Researcher: The target is a bacterial divalent cation tolerance protein: MQPIMVTTSCANLETAQEIATHLLNRRLVACAQVSGPVTSSYWWQGAITSEAEYLVVMKSVRSLFAQIVEQLTAIHPYEVPEIVATDIVRINDGYRDWLLAELHQG

The starting nanobody, numbered sequentially like the target, is: QVQLVETGGGLVQAGGSLRLSCAASGNASRITRMGWYRQAPGKQRELVAAINSKGKAAYADSVQGRFTISRDNAKNAVYLQMNSLTPEDTAVYFCNAYLGGPPRGRDSNEYWGQGTQVTVSS

Co-folded model of the target and the binder:
């Protein structure tokens, strides 16, 4: 079981909380942390655009990532949402054991 | 501006079915995600089901297997088939839609209907 950290971003706090609640209730993530606002800057129509966003940072396992993508693709208001995973290369034993115990084994 | 109109609510006995419809009118050219939310008395509004422009759907755990969301992109309409209803499903149901804009939704292009009452009697 490889722990991963999954990140997505959205336009407002209510949406971030809805995403977190949805994935937690399905046991696809063990933990969800909502932070923000952050300033996101990116190219749009030939210019750099900046806007406020909220980050949702979640802990899960690699085997659940495809299901997380399926759920987020359906509920996320953006047409092309950011859904990015990174491997957790070190984790303390107690937290790992808790994380694995809370997740769906499907 | 976009207007969302829900229809199909009403009173139904437990175990019964209802089909909700929501049509978008006005300048609805780039609707992305559509969805249904509900709010029971004394509770916060919750997501029931969502469907993206490509037809991928997701459901709240409490309705999975009983409710089906679908959409007709040509009509800018979304539907919620609700089967095996229980009194816990009693709520005002709201249609929700997002319109396309900057990739990150810079302009809050989120629209809500006025809601339709669903009452499930035991």
């Amino acid at each position: 079981m490889q722990p991963i950290m999954v990140t997505t971003s959205c336009a407002n706090l209510e949406t971030a909380q809805e995403i977190a609640t949805h994935l937690l209730n399905r046991r696809l993530v063990a933990c969800a942390q909502v932070s923000g606002p952050v300033t996101s800057s990116y190219w749009w129509q030939g210019a750099i655009t900046s806007e406020a966003e909220y980050l949702v940072v979640m802990k899960s396992v690699r085997s659940l990532f495809a299901q997380i993508v399926e759920q987020l693709t359906a509920i996320h208001p953006y047409e092309v949402p950011e859904i990015v995973a990174t491997d957790i290369v070190r984790i303390n034993d107690g937290y790992r054991d808790w994380l694995l115990a809370e997740l769906h084994q499907g | 501006q976009v207007q969302l109109v829900e229809t199909g609510g009403g009173l139904v006995q437990a175990g019964g079915s209802l089909r909700l419809s929501c049509a978008a009118s006005g300048n609805a050219s780039r609707i992305t995600r559509m969805g249904w939310y509900r709010q029971a008395p004394g509770k916060q509004r919750e997501l029931v089901a969502a469907i993206n422009s490509k037809g991928k759907a997701a459901y709240a755990d409490s309705v999975q297997g009983r409710f089906t969301i679908s959409r007709d992109n040509a009509k800018n309409a979304v539907y919620l088939q609700m089967n095996s209803l229980t009194p816990e499903d009693t709520a005002v149901y709201f249609c929700n839609a997002y319109l396309g804009g900057p990739p990150r939704g810079r302009d809050s292009n989120e629209y809500w209907g006025q809601g339709t009452q669903v009452t499930v009697s035991s």

Modeller: All structures and binding effects here are computed, not measured, and may be mistaken.

Researcher: The first candidate makes the binder swaps Thr32Tyr and Arg106Tyr. Thr32 in CDR1 hydrogen-bonds to the target's Pro77 backbone, and Arg106 in CDR3 touches target Glu51.

Modeller: Computed binding is about level, so the starting design remains the current lead. The binder shifts and loses both contacts, but its Gly100 gains backbone hydrogen bonds with target Pro77 and Glu79, perhaps compensating.

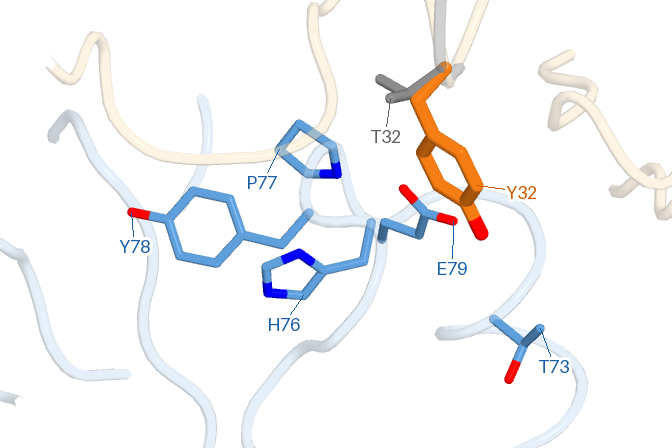
Thr32Tyr near target Pro77, Tyr78 and Glu79, with the old side chain gray, the new one orange and target residues blue. Throughout, dashed lines are the polar contacts of just the one model drawn; the text follows the consensus of the predictions, so the two can differ.

Researcher: What about Arg104Val and Gly105Leu in CDR3? Arg104 salt-bridges target Glu53 and contacts the target's Ser9, Tyr42, Glu51 and Tyr78; Gly105 grazes the last two.

Modeller: This is a poorer predicted binder. Val104 keeps only target Tyr42, while Leu105 meets target Ala11 and Tyr78. That packing probably fails to repay the lost polar contacts.

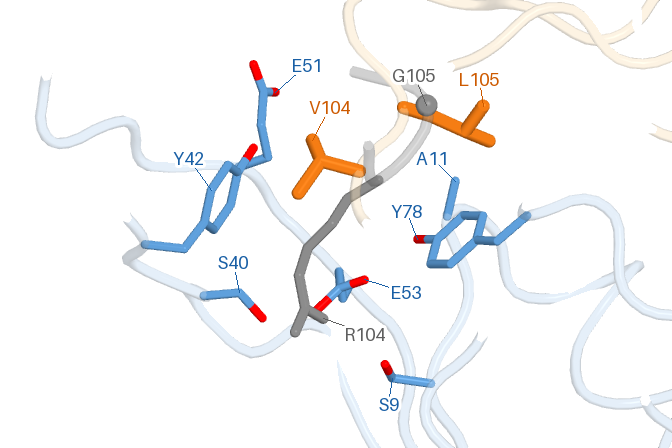
Arg104Val and Gly105Leu near target Ala11, Tyr42, Glu53 and Tyr78.

Researcher: And Tyr98Asn with Gly105Phe? Tyr98, also in CDR3, rests on target Pro77, and Gly105 skims target Glu51 and Tyr78.

Modeller: Computed binding drops sharply, and no reliable arrangement emerges. Phenylalanine may crowd the loop, but either swap could be responsible.

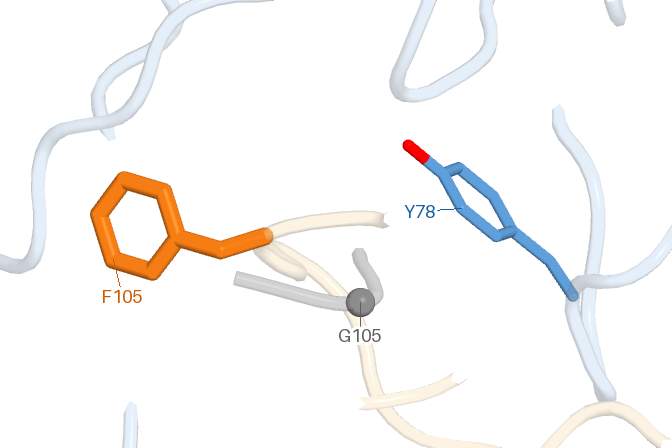
Gly105Phe overlaid on the current lead's pose, beside target Tyr78.

Researcher: In CDR2, how do Asn52Tyr and Ala58Trp fare? Asn52 hydrogen-bonds to the target's Thr73 backbone; Ala58 brushes target His22, Gln71, Ala74 and Ile75.

Modeller: They are predicted to destabilize the complex greatly. The binder's placement becomes uncertain, possibly because two large rings cannot fit against these target helices.

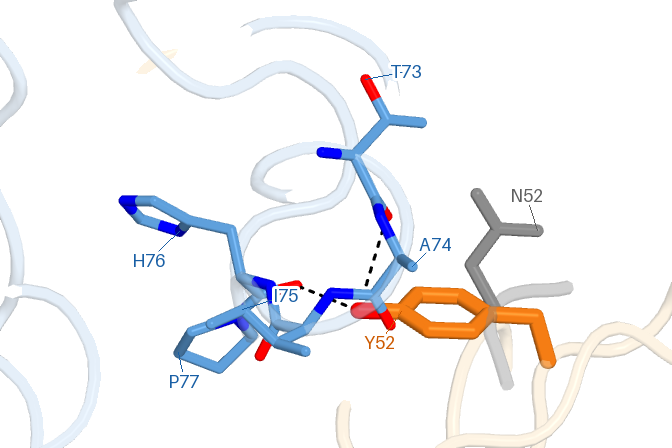
Asn52Tyr beside target Thr73, Ala74 and Ile75.

Researcher: Take Lys56Asn with Tyr98Gly. Lys56 in CDR2 grazes target Thr73 and Ala74, while Tyr98 lies against target Pro77.

Modeller: The candidate roughly ties in silico. Gly98 hardly reaches target Pro77, but the binder shifts, and new contacts, including a salt bridge from its Arg45 to target Glu18, may offset the losses.

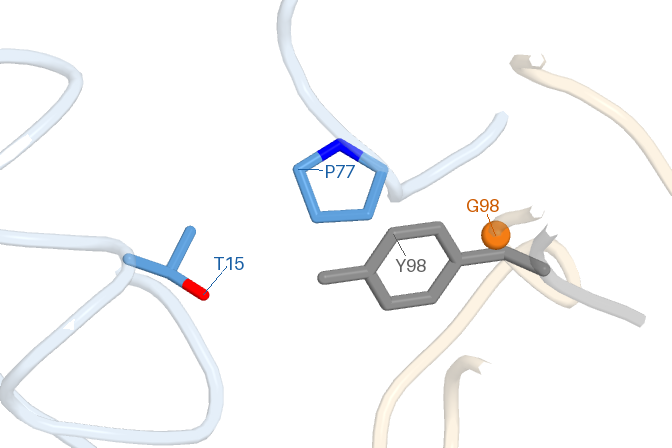
Tyr98Gly near target Thr15 and Pro77.

Researcher: What of Ala50Thr and Ser53Gln in CDR2? Ala50 sits against target Ile75, and Ser53 hydrogen-bonds to target Glu79.

Modeller: The result is a far poorer predicted binder, without a dependable pose. Both side chains grow, so space may be tight at one or both sites.

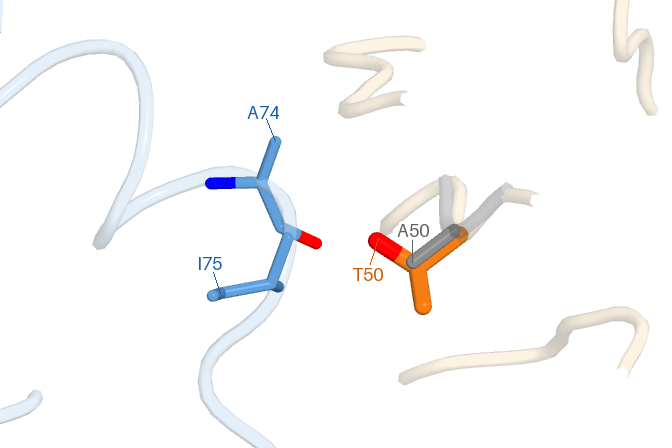
Ala50Thr overlaid on the current lead's pose, near target Ala74 and Ile75.

Researcher: And Lys56Thr with Pro103Val? Lys56 skims target Thr73 and Ala74; Pro103 in CDR3 leans on target Tyr42 and Trp44.

Modeller: Computed binding goes up, making this the current lead. Val103 meets target Val80, and binder Ala58 settles against target Gln71, while Thr56 stays peripheral. The hydrophobic valine pairing or a freer backbone may help, though neither swap is isolated.

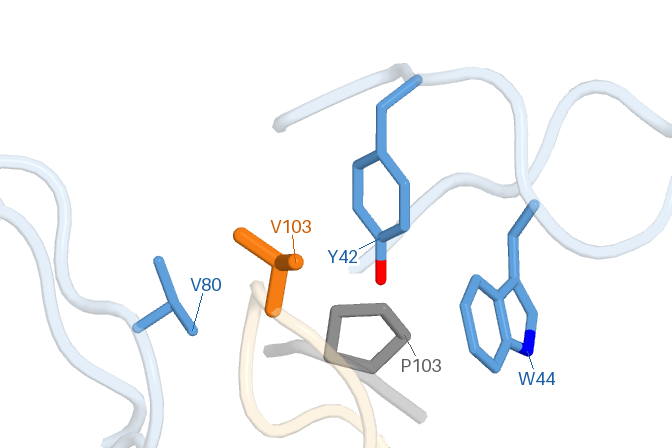
Pro103Val among target Tyr42, Trp44 and Val80.

Researcher: From there, consider Thr56Ile and Tyr98Phe. Thr56 brushes target Glu70 and Ala74, and Tyr98 still touches target Pro77.

Modeller: Predicted binding hardly moves, so neither is kept. Ile56 contacts target Ala74, and Phe98 retains target Pro77, suggesting the tyrosine hydroxyl matters little.

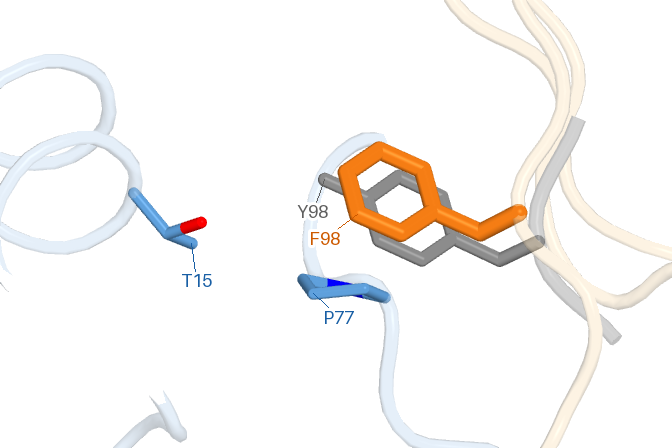
Tyr98Phe near target Thr15 and Pro77.

Researcher: How about Arg33Thr with Asn52Gln? Arg33 in CDR1 lies against target Ile75 and hydrogen-bonds to its backbone; Asn52 bonds to that of target Thr73.

Modeller: This candidate underperforms badly in silico and cannot be placed reliably. Hydrogen bonds to a helix backbone demand precise reach, which both swaps may upset.

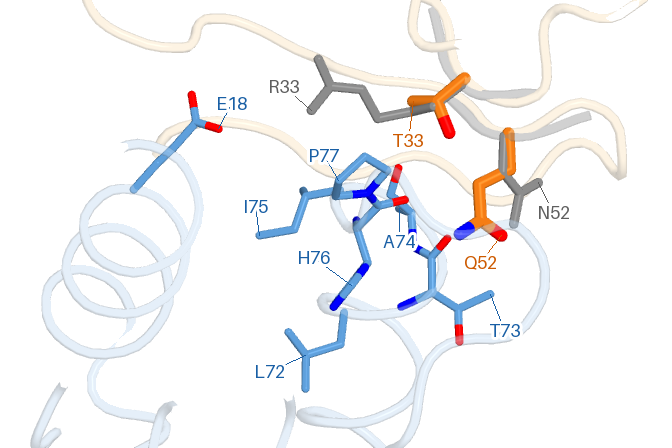
Arg33Thr and Asn52Gln overlaid on the current lead's pose, near target Glu18, Thr73 and Ile75.

Researcher: And Arg33Gln with Thr56Met? Arg33 holds target Ile75, while Thr56 grazes target Glu70 and Ala74.

Modeller: Computed binding falls steeply, leaving no trustworthy pose. Since position 56 accepts several other residues, losing the arginine is the likelier cause.

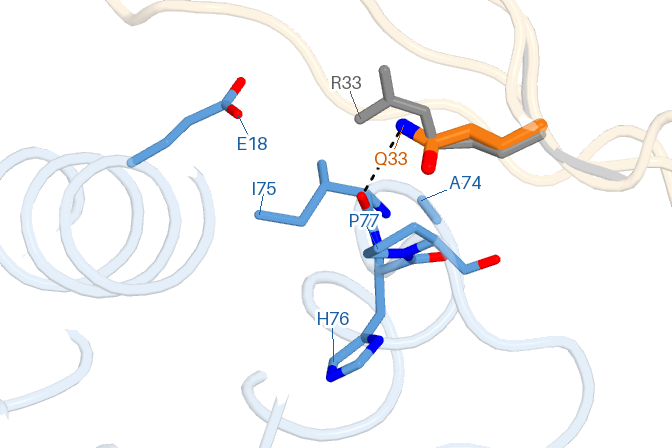
Arg33Gln near target Glu18 and Ile75.

Researcher: What do Thr56Tyr and Gly105Glu do? Thr56 lightly touches target Glu70 and Ala74, as Gly105 does target Tyr78.

Modeller: They are predicted to destabilize the complex. Tyr56 rests on target Thr73 and Ala74, but Glu105 finds no lasting partner. Its charge may be unwelcome near target Glu51 and Glu53.

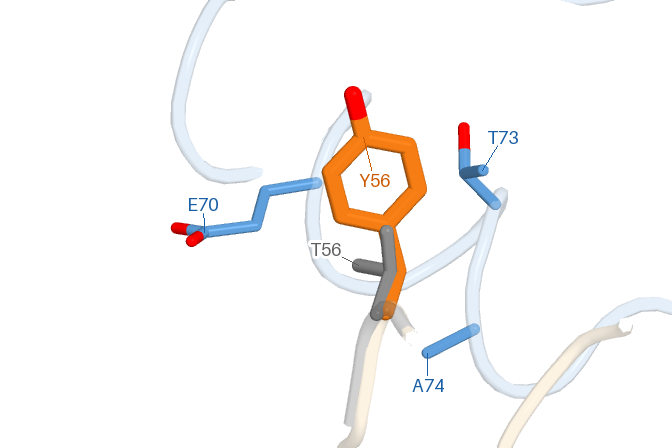
Thr56Tyr beside target Glu70, Thr73 and Ala74.

Researcher: Consider Asn52Glu with Tyr98Trp, replacing the residues that hold the target's Thr73 backbone and Pro77.

Modeller: That gives a much poorer predicted binder, with no clear docking position. Glutamate cannot donate asparagine's hydrogen bond, a plausible cause, although tryptophan's bulk could contribute.

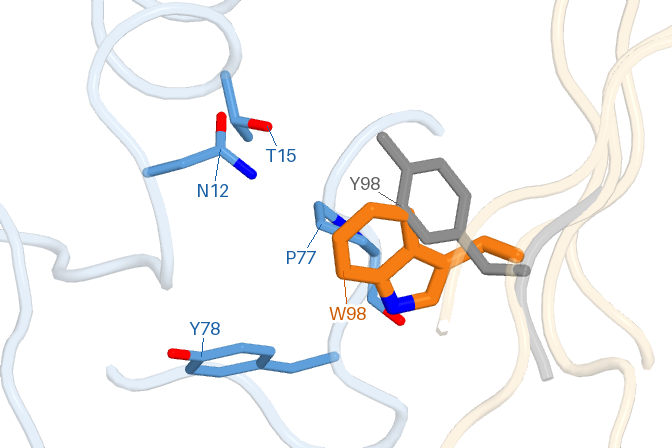
Tyr98Trp overlaid on the current lead's pose, near target Thr15, Pro77 and Tyr78.

Researcher: What about Leu99Ala and Pro102Leu in CDR3? Leu99 has no persistent target contact, and Pro102 touches target Trp44.

Modeller: The pair is predicted to stabilize the complex and joins the current lead. Leu102 forms backbone hydrogen bonds with target Glu79 and Val80, and binder Arg33 gains a salt bridge to target Glu18. Proline lacks a backbone NH, so replacing it plausibly enables the pairing, though Ala99 may also contribute.

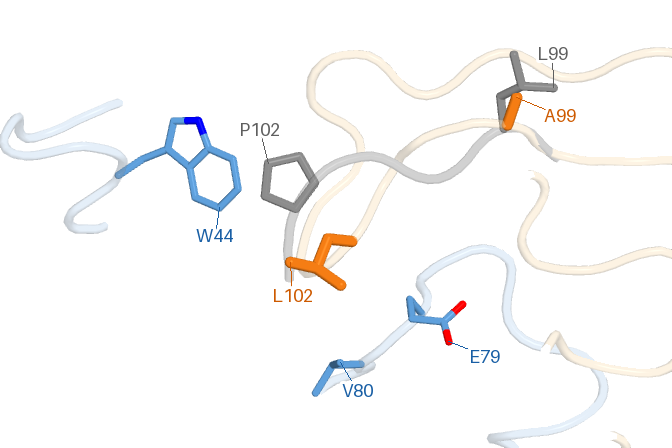
Pro102Leu and Leu99Ala with target Trp44, Glu79 and Val80.

Researcher: And Gly101Met with Val103Met in that loop? Gly101 shares a backbone hydrogen bond with target Glu79; Val103 now just brushes target Tyr78 and Val80.

Modeller: Computed binding is essentially unchanged, and the current lead stands. Met101 loses the hydrogen bond while Met103 presses against target Val80, possibly an even trade.

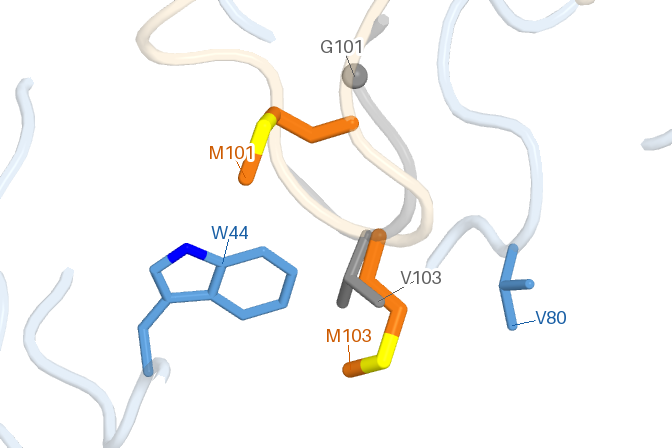
Gly101Met and Val103Met near target Trp44 and Val80.

Researcher: How does Asn52Tyr with Arg104Phe fare? Asn52 holds target Thr73; Arg104 now salt-bridges target Glu53 and Glu82 and contacts target Ser9 and Tyr42.

Modeller: It underperforms severely in silico, with no credible pose. Both swaps remove polar contacts, but every candidate replacing Asn52 fares similarly, casting suspicion there.

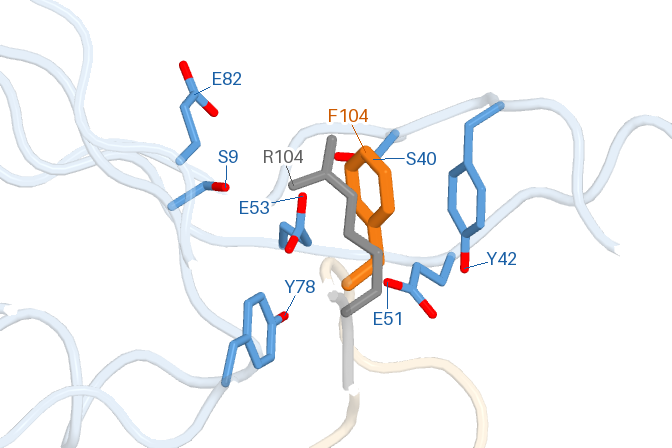
Arg104Phe among target Ser9, Tyr42, Glu53 and Glu82.

Researcher: And Arg104Gly with Gly105Pro? Arg104 has those same contacts, and Gly105's backbone hydrogen-bonds to target Glu51 and Tyr78.

Modeller: This is a better predicted binder and becomes the current lead. Gly104 makes little contact, but Pro105 nestles against target Ala11, Tyr42, Glu51 and Glu53. Binder Leu102 adds contact with target Trp44 and Val80, and binder Val103 with target Tyr42. Glycine and proline may together shape a turn whose packing outweighs the lost salt bridges.

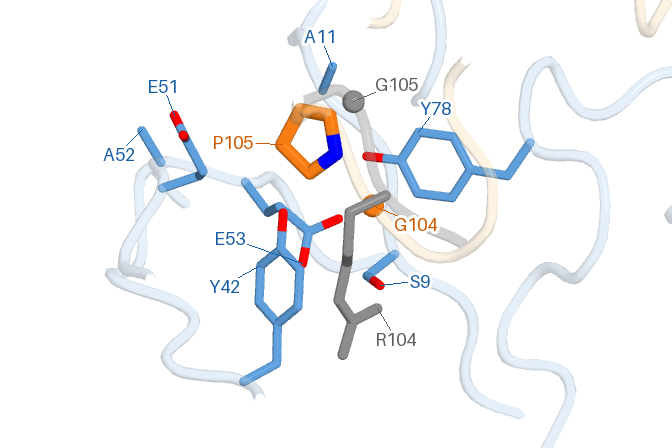
Gly105Pro and Arg104Gly near target Ala11, Tyr42, Glu51 and Glu53.

Researcher: Which design is best overall?

Modeller: That one, a far better predicted binder than the start, carrying Lys56Thr, Leu99Ala, Pro102Leu, Pro103Val, Arg104Gly and Gly105Pro: QVQLVETGGGLVQAGGSLRLSCAASGNASRITRMGWYRQAPGKQRELVAAINSKGTAAYADSVQGRFTISRDNAKNAVYLQMNSLTPEDTAVYFCNAYAGGLVGPRDSNEYWGQGTQVTVSS

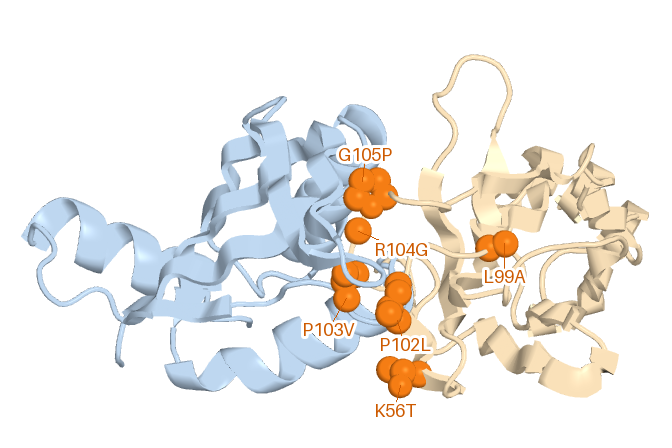
The final complex, with the target pale blue, the binder pale orange and changed side chains as orange spheres.

Researcher: What does this target want from a binder?

Modeller: The predictions favor keeping the hydrogen-bond donors Arg33 and Asn52 against the target's Ile75 and Thr73 backbone, with small Ala50 on target Ile75 and Ser53 bonding to target Glu79. Framework Tyr37 and Gln64 add hydrogen bonds to target Glu18 and Arg26.

In CDR3, they favor backbone pairing from Gly101 and Leu102 to the target's Glu79–Val80 stretch, hydrophobic side chains at 102 and 103 against target Tyr42, Trp44 and Val80, and Gly104 followed by Pro105. Binder positions 56 and 98 tolerate some variety.

They disfavor replacing Arg33 or Asn52, enlarging Ala50 and Ser53 together, and bulky or acidic residues at 105. Because every swap comes paired, these individual preferences remain inferences.